The target was ATP phosphoribosyltransferase from Pseudomonadota, possibly a single domain of it: MLARRIQSVQQAQERKYIVFHAPKSALERIAQKLPGAESPTILPLPGSSDKVAVHVVSSERVFWNTLETIQELGASSILVLPIEKMLE

The starting design was an 89-residue minibinder: SPPTLEELLALMRRVALERYGRPVDVEPAAPDLSGNIVALGFVADEDDDDDDAPAILIIAAYDPERDEVYIAEAPSVTRAQARRMLGLR

Predicted structure:
Amino acid sequence: MLARRIQSVQQAQERKYIVFHAPKSALERIAQKLPGAESPTILPLPGSSDKVAVHVVSSERVFWNTLETIQELGASSILVLPIEKMLE
Amino acid sequence: SPPTLEELLALMRRVALERYGRPVDVEPAAPDLSGNIVALGFVADEDDDDDDAPAILIIAAYDPERDEVYIAEAPSVTRAQARRMLGLR
Repeated sequence: MLARRIQSVQQAQERKYIVFHAPKSALERIAQKLPGAESPTILPLPGSSDKVAVHVVSSERVFWNTLETIQELGASSILVLPIEKMLE
Repeated sequence: SPPTLEELLALMRRVALERYGRPVDVEPAAPDLSGNIVALGFVADEDDDDDDAPAILIIAAYDPERDEVYIAEAPSVTRAQARRMLGLR
């Protein structure tokens, strides 16, 4: 019973809500490297014609080398948040 | 079926009241470029409207690929920092 509760919390903690800024031209390459980035939320970034704010719910654990990789591809201002899945 | 924006806002308001005992200050969201639905807001001290004052960011989002609703929270942010990160003015 306790081990199942711990495992469920660990699985929930592995998925993250990730927010970053990126040029529109980099989105496809970033999506190829970031698990769960196939349907990102994309918001215009005020004052910029070529950059957007991108929100992704990761499909699995996201390691720091993944975050470093998307940064090299053009992601900046990266924020990683814990999430809760809510029932409708 | 996907939630409406109003349903996401209601969820966000409920979370703010249940967890922090305070209303949420909802930001108008621009339509996103991919057609997803997201609601954004802040829980802050209502007597302190300084952009550098601490706030709790709440995000309520629907992911149509997974048919799932999520809540994400970022305590220990300022309103100005959160607006810049999220693409708000």

The site spanned target strands bearing Y17, V19, T41, L43, H55, V57, L79 and L81, together with neighbouring loops. The binder's fourth strand paired backbone to backbone with target E84 and M86, while its second helix lay against target V19, H21, H55 and L79. All structures and binding outcomes here were computed by a predictive model, and none was measured experimentally.

## Round 1: A30S and A72E

Binder A30, on the first strand, grazed target L43, while A72, on the fourth, rested against target Y17 and L81. Compared with the starting design, the variant was predicted to bind far worse. No reliable pose emerged. A carboxylate was probably ill suited to that aromatic and aliphatic patch, although A30S may have contributed.

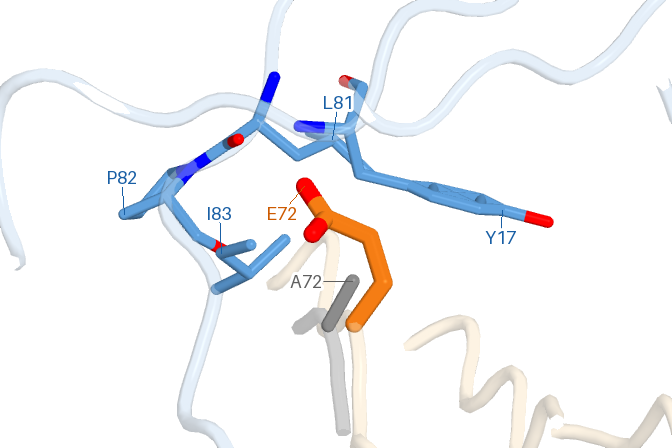
A72E laid onto the earlier pose near target Y17, L81, P82 and I83, with the old side chain gray, the new one orange and target residues blue. Each close-up shows one of several predicted models, with close polar atoms joined by dashes; the text counts only contacts that most of the models share.

## Round 2: L11M and R89K

Binder L11, in the first helix, touched target M86, and the terminal R89 touched target P46. The variant's predicted affinity was about the same, and the working design stayed unchanged. Methionine kept the M86 contact, apparently an adequate nonpolar substitute. K89 found no steady partner, suggesting that the P46 contact mattered little.

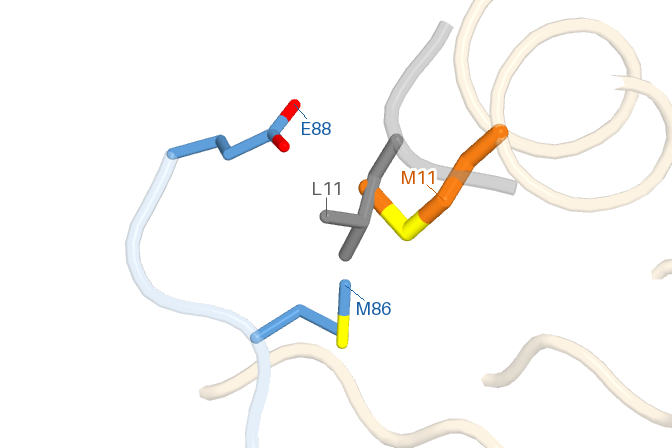
L11M beside target M86 and E88.

## Round 3: L11Y and Y62D

Binder L11, the partner of target M86, was mutated along with Y62, a third-strand residue without steady target contact. The model indicated severely impaired binding and gave no dependable pose. Tyrosine may have been too bulky where leucine and methionine fitted, or losing Y62 may have disturbed the binder's own fold.

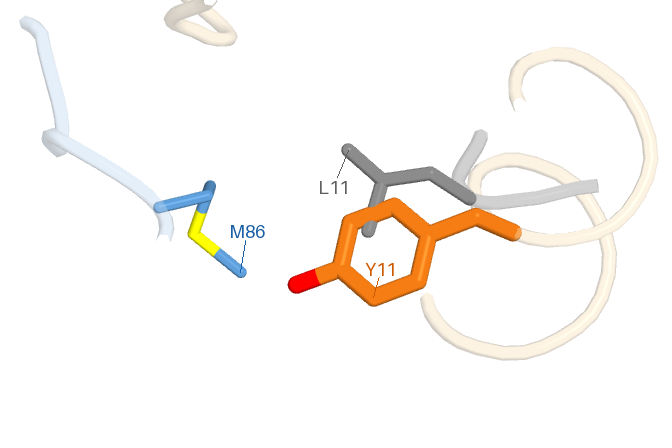
L11Y laid onto the earlier pose beside target M86.

## Round 4: R19K and Y62R

Binder R19, in the first helix, formed a salt bridge with target E84, whereas Y62 had no regular partner. With both mutations introduced, the computed verdict was impairment. K19 preserved the bridge and R62 stayed clear of the target, though binder N36 lost its hydrogen bond to the backbone of target S39. These contacts offered no clear explanation.

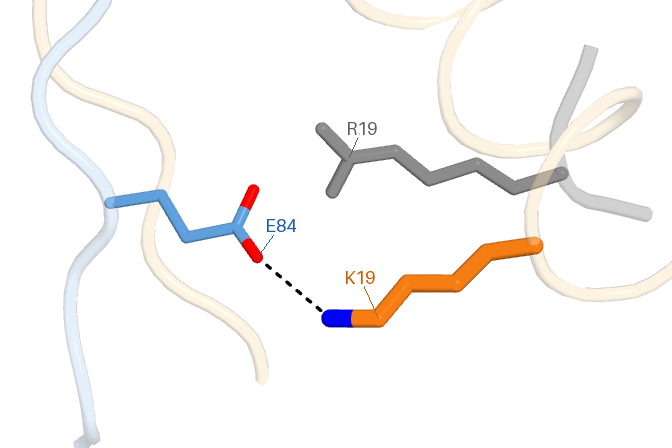
R19K beside target E84.

## Round 5: S34Y and E65S

Both binder residues lay in loops, with S34 hydrogen-bonded to the backbone of target P40 and E65 to target S39. The variant was predicted to be an essentially unchanged partner and was not adopted. Y34 lay against S39 and P40, while S65 made no lasting contact. Either the hydrogen bonds were worth little or the ring's packing compensated for them.

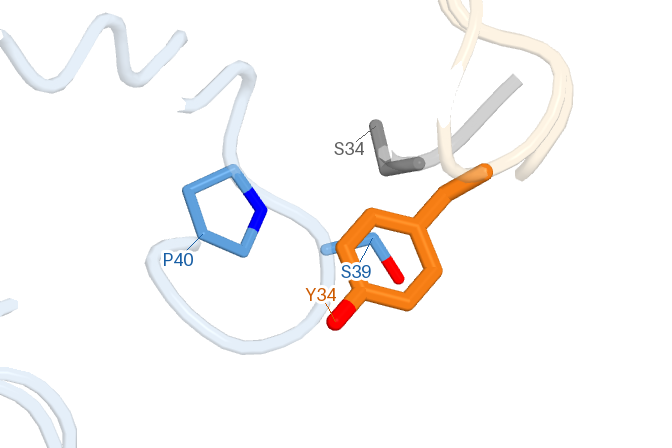
S34Y near target S39 and P40, with the old binder laid onto the new pose.

## Round 6: L33V and A72R

Binder L33, in a loop, packed against target I42 and shared a backbone hydrogen bond with it, while A72 faced target Y17 and L81. Following the mutations, the modelled complex was far less stable, with no trustworthy pose. Since both charges had now fared badly at position 72, size or polarity seemed the likely problem, though L33V was not tested alone.

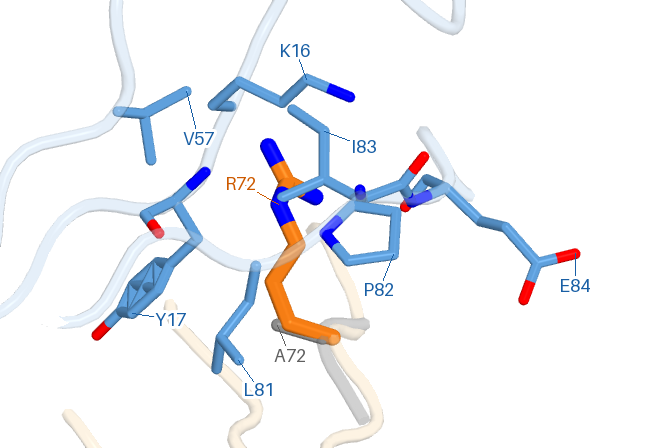
A72R laid onto the earlier pose among target Y17, V57, L81 and I83.

## Round 7: P3H and A72F

Binder P3, near the N-terminus, had no consistent target contact, unlike A72 against target Y17 and L81. Predicted binding was judged far worse than the working design's. Again the model could not place the binder with confidence. Phenylalanine is nonpolar, so the result suggested that space at position 72 was limited, assuming P3H was harmless.

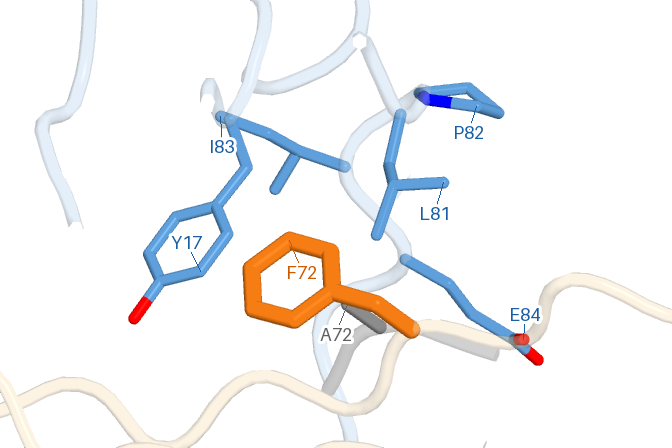
A72F near target Y17, L81, P82 and I83.

## Round 8: I59V, A61L and L86E

On the binder's third strand, I59 packed against target Y17 and A61 brushed it. Binder L86, in the second helix, covered target V19 and H55. The variant's computed affinity was lower. V59 still met Y17, and L61 lightly touched Y17 and V57, but E86 gave up both of leucine's contacts and merely grazed target L43. Replacing nonpolar packing with a charge was a plausible cause, though not an isolated one.

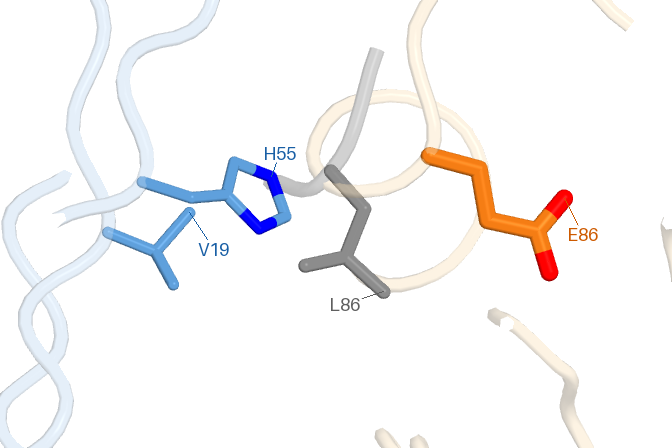
L86E near target V19 and H55.

## Round 9: I71L and E73Q

On the fourth strand, binder I71 made a backbone hydrogen bond with target E84 and touched target M86, while binder E73 sat close to the like-charged E84. The model indicated improved binding, and this variant became the working design. L71 kept both interactions and added packing on E84, while Q73 only skimmed target L81, P82 and E84. Relief of charge repulsion, a better-fitting side chain, or both could have been responsible.

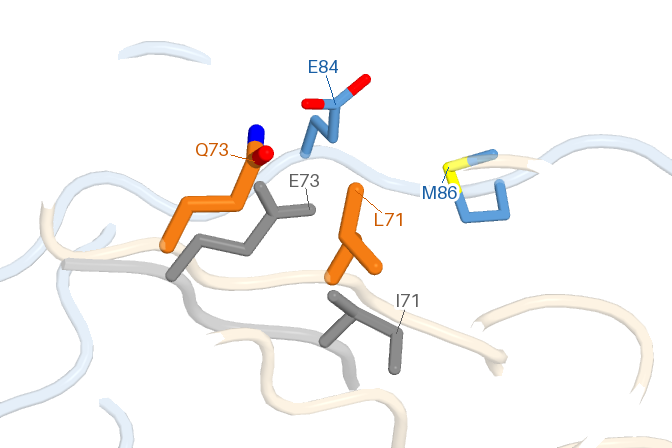
I71L and E73Q beside target E84 and M86.

## Round 10: E68S, V69L and A72P

All three positions lay on the binder's fourth strand. E68 formed salt bridges with target R15 and K85, V69 paired with the backbone of target M86, and A72 met target Y17 and L81. The predicted verdict was impairment. The pose shifted, S68 lost both bridges, and L69 touched M86 without the backbone bond. P72 retained alanine's contacts, but proline lacks an amide hydrogen and may have distorted the strand.

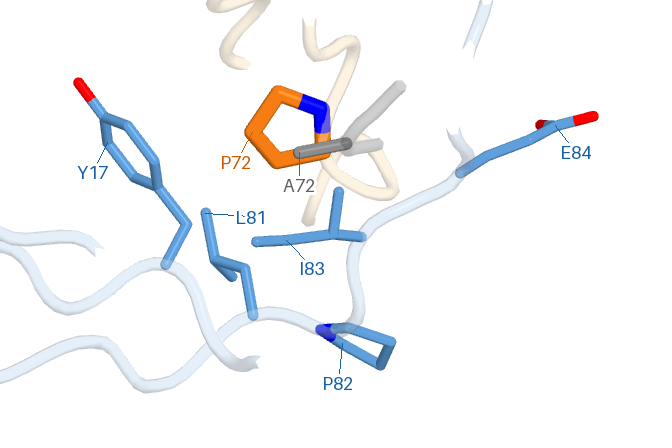
A72P near target Y17, L81, I83 and E84.

## Round 11: P28Q, L40Q and A72V

Binder P28 and L40, on the first and second strands, had no steady target partners, while A72 rested on target Y17 and L81. The variant was predicted to be a tighter partner, and all three mutations were carried forward. Q28 made no regular contact, Q40 grazed target L43 and H55, and V72 kept alanine's partners. Nearby, binder A61 now packed on Y17. Compact, nonpolar and suited to strands, valine plausibly filled the space without crowding it, although its share of the gain was unknown.

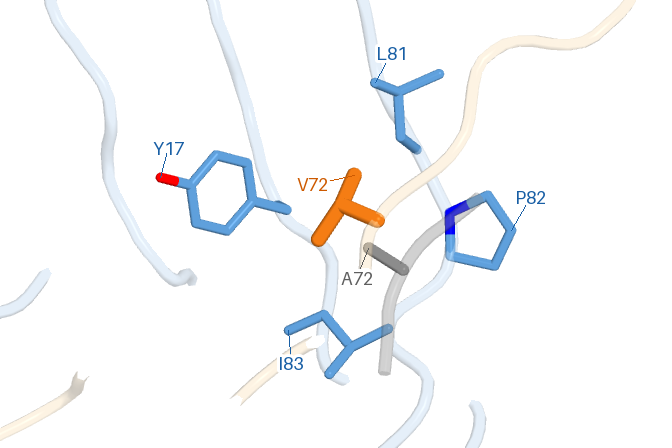
A72V near target Y17, L81, P82 and I83.

## Round 12: S34R and V77L

In the working design, neither of the binder's loop residues S34 and V77 held a steady target contact. Following the mutations, the modelled complex was more stable, and both were kept. R34 lay against target S39, with no salt bridge, and L77 reached target L79. The longer side chains probably extended the interface, though their contributions could not be separated.

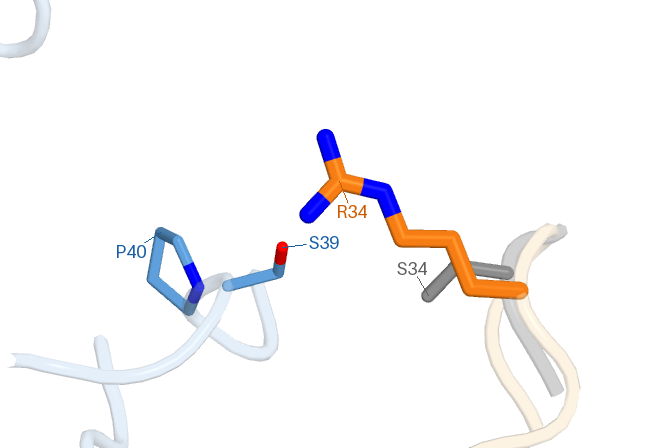
S34R beside target S39 and P40.

## Round 13: Q28A and L71Y

Binder Q28 by now brushed target P46, and L71 packed on target E84 and M86 while bonding to the E84 backbone. Predicted binding was judged worse than the working design's. A28 lost its slight contact. Y71 preserved leucine's interactions, but the salt bridge from binder R19 to E84 disappeared, as did the packing of binder A61 on target Y17. The larger ring may have displaced its neighbours.

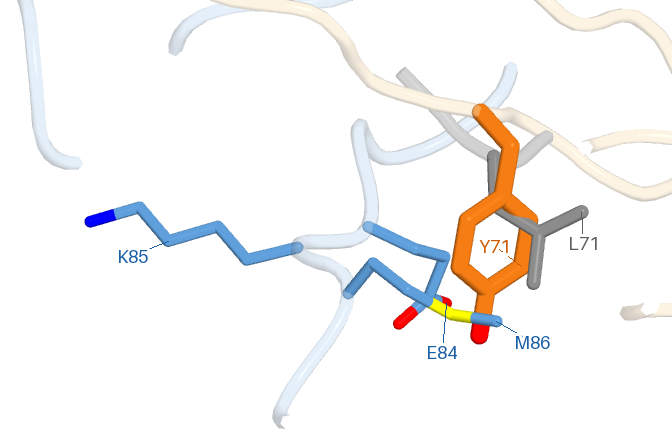
L71Y beside target E84, K85 and M86.

## Round 14: V72R and R84A

Binder V72 sat against target Y17 and L81, and binder R84, in the second helix, lightly touched target H21 and S77. The variant's predicted affinity was far lower. No credible pose was found. Arginine at position 72 had now accompanied this result with two different companion mutations, strengthening the inference that it did not fit.

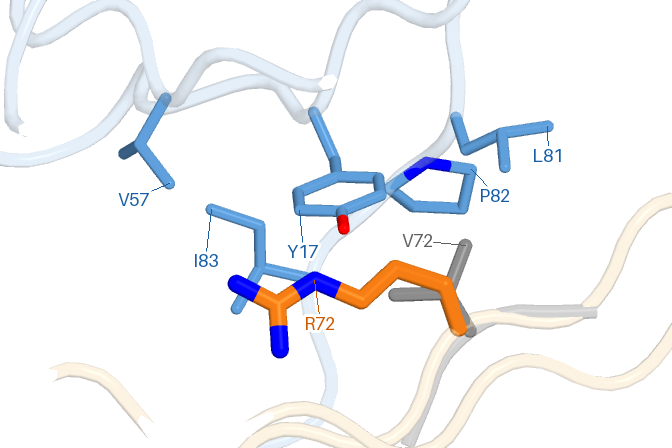
V72R among target Y17, V57, L81 and I83.

## Round 15: V38F and E68S

Binder V38, on the second strand, packed on target T41 and L43, while binder E68 bridged target R15 and K85. The model indicated impaired binding. F38 kept valine's partners, and S68 hydrogen-bonded to K85 but formed neither salt bridge. As in round 10, the lost charge pairing was a likely cost, though the added bulk at position 38 may also have mattered.

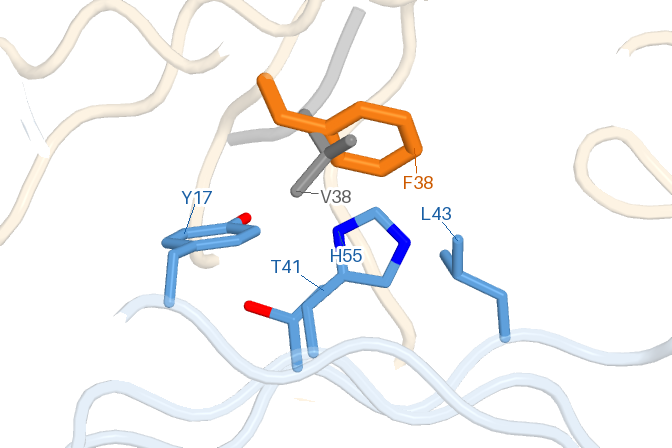
V38F near target Y17, T41, L43 and H55.

## Round 16: L5A, A30V and Y70R

Binder L5, in the first helix, had no steady target contact, and A30 grazed target L43. Binder Y70, on the fourth strand, lay across target Y17, V57, I83 and K85. The computed verdict was again impairment. A5 remained without a partner, and V30 packed on target L43 and P44. R70 gained a salt bridge with target E38, but approached the positive R15 and lost Y17 and K85. Binder I59 and A61 also left Y17, so lost packing and repulsion probably outweighed the gains.

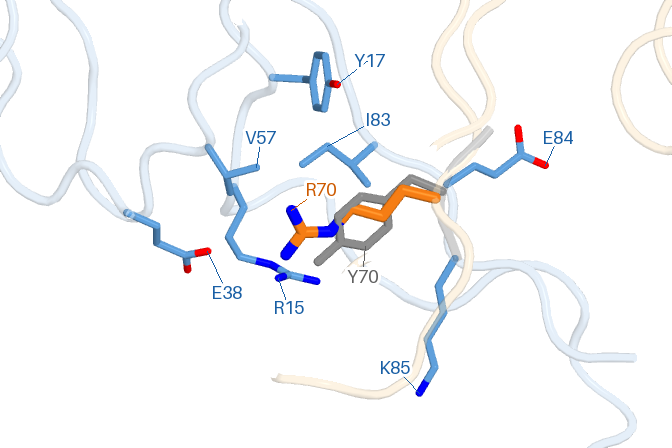
Y70R among target R15, Y17, E38, V57, I83 and K85.

## What the target wanted

The best design came from round 12, carried P28Q, S34R, L40Q, I71L, A72V, E73Q and V77L, and was predicted to bind far better than the start, with a confidently modelled interface: SPPTLEELLALMRRVALERYGRPVDVEQAAPDLRGNIVAQGFVADEDDDDDDAPAILIIAAYDPERDEVYLVQAPSLTRAQARRMLGLR

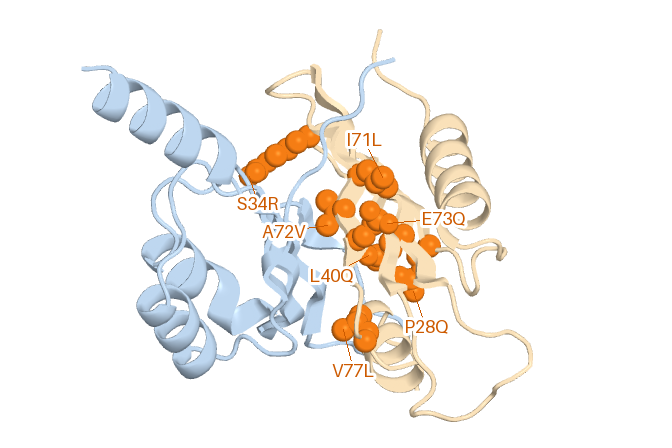
The whole final complex, with the target pale blue, the binder pale orange and side chains that differ from the start as orange spheres.

The predictions favored an interface built around the binder's fourth strand, with V69 and L71 pairing with the backbone of target M86 and E84. Along that strand they preferred an acid at 68 for target R15 and K85, an aromatic ring at 70, leucine at 71, a small nonpolar residue at 72 against target Y17 and L81, and a neutral residue at 73. Most of these preferences were inferred from combined mutations.

Around this core, the favored design placed nonpolar binder residues 11 on target M86, 38 on T41 and L43, 59 and 61 on Y17, and 77 and 85 on L79. Binder R19 paired with target E84, and R34 covered target S39.

Above all, the predictions argued against charge or bulk at binder position 72. More tentatively, they disfavored proline there, tyrosine at 11 or 71, serine at 68, and charged replacements at 62, 70 or 86.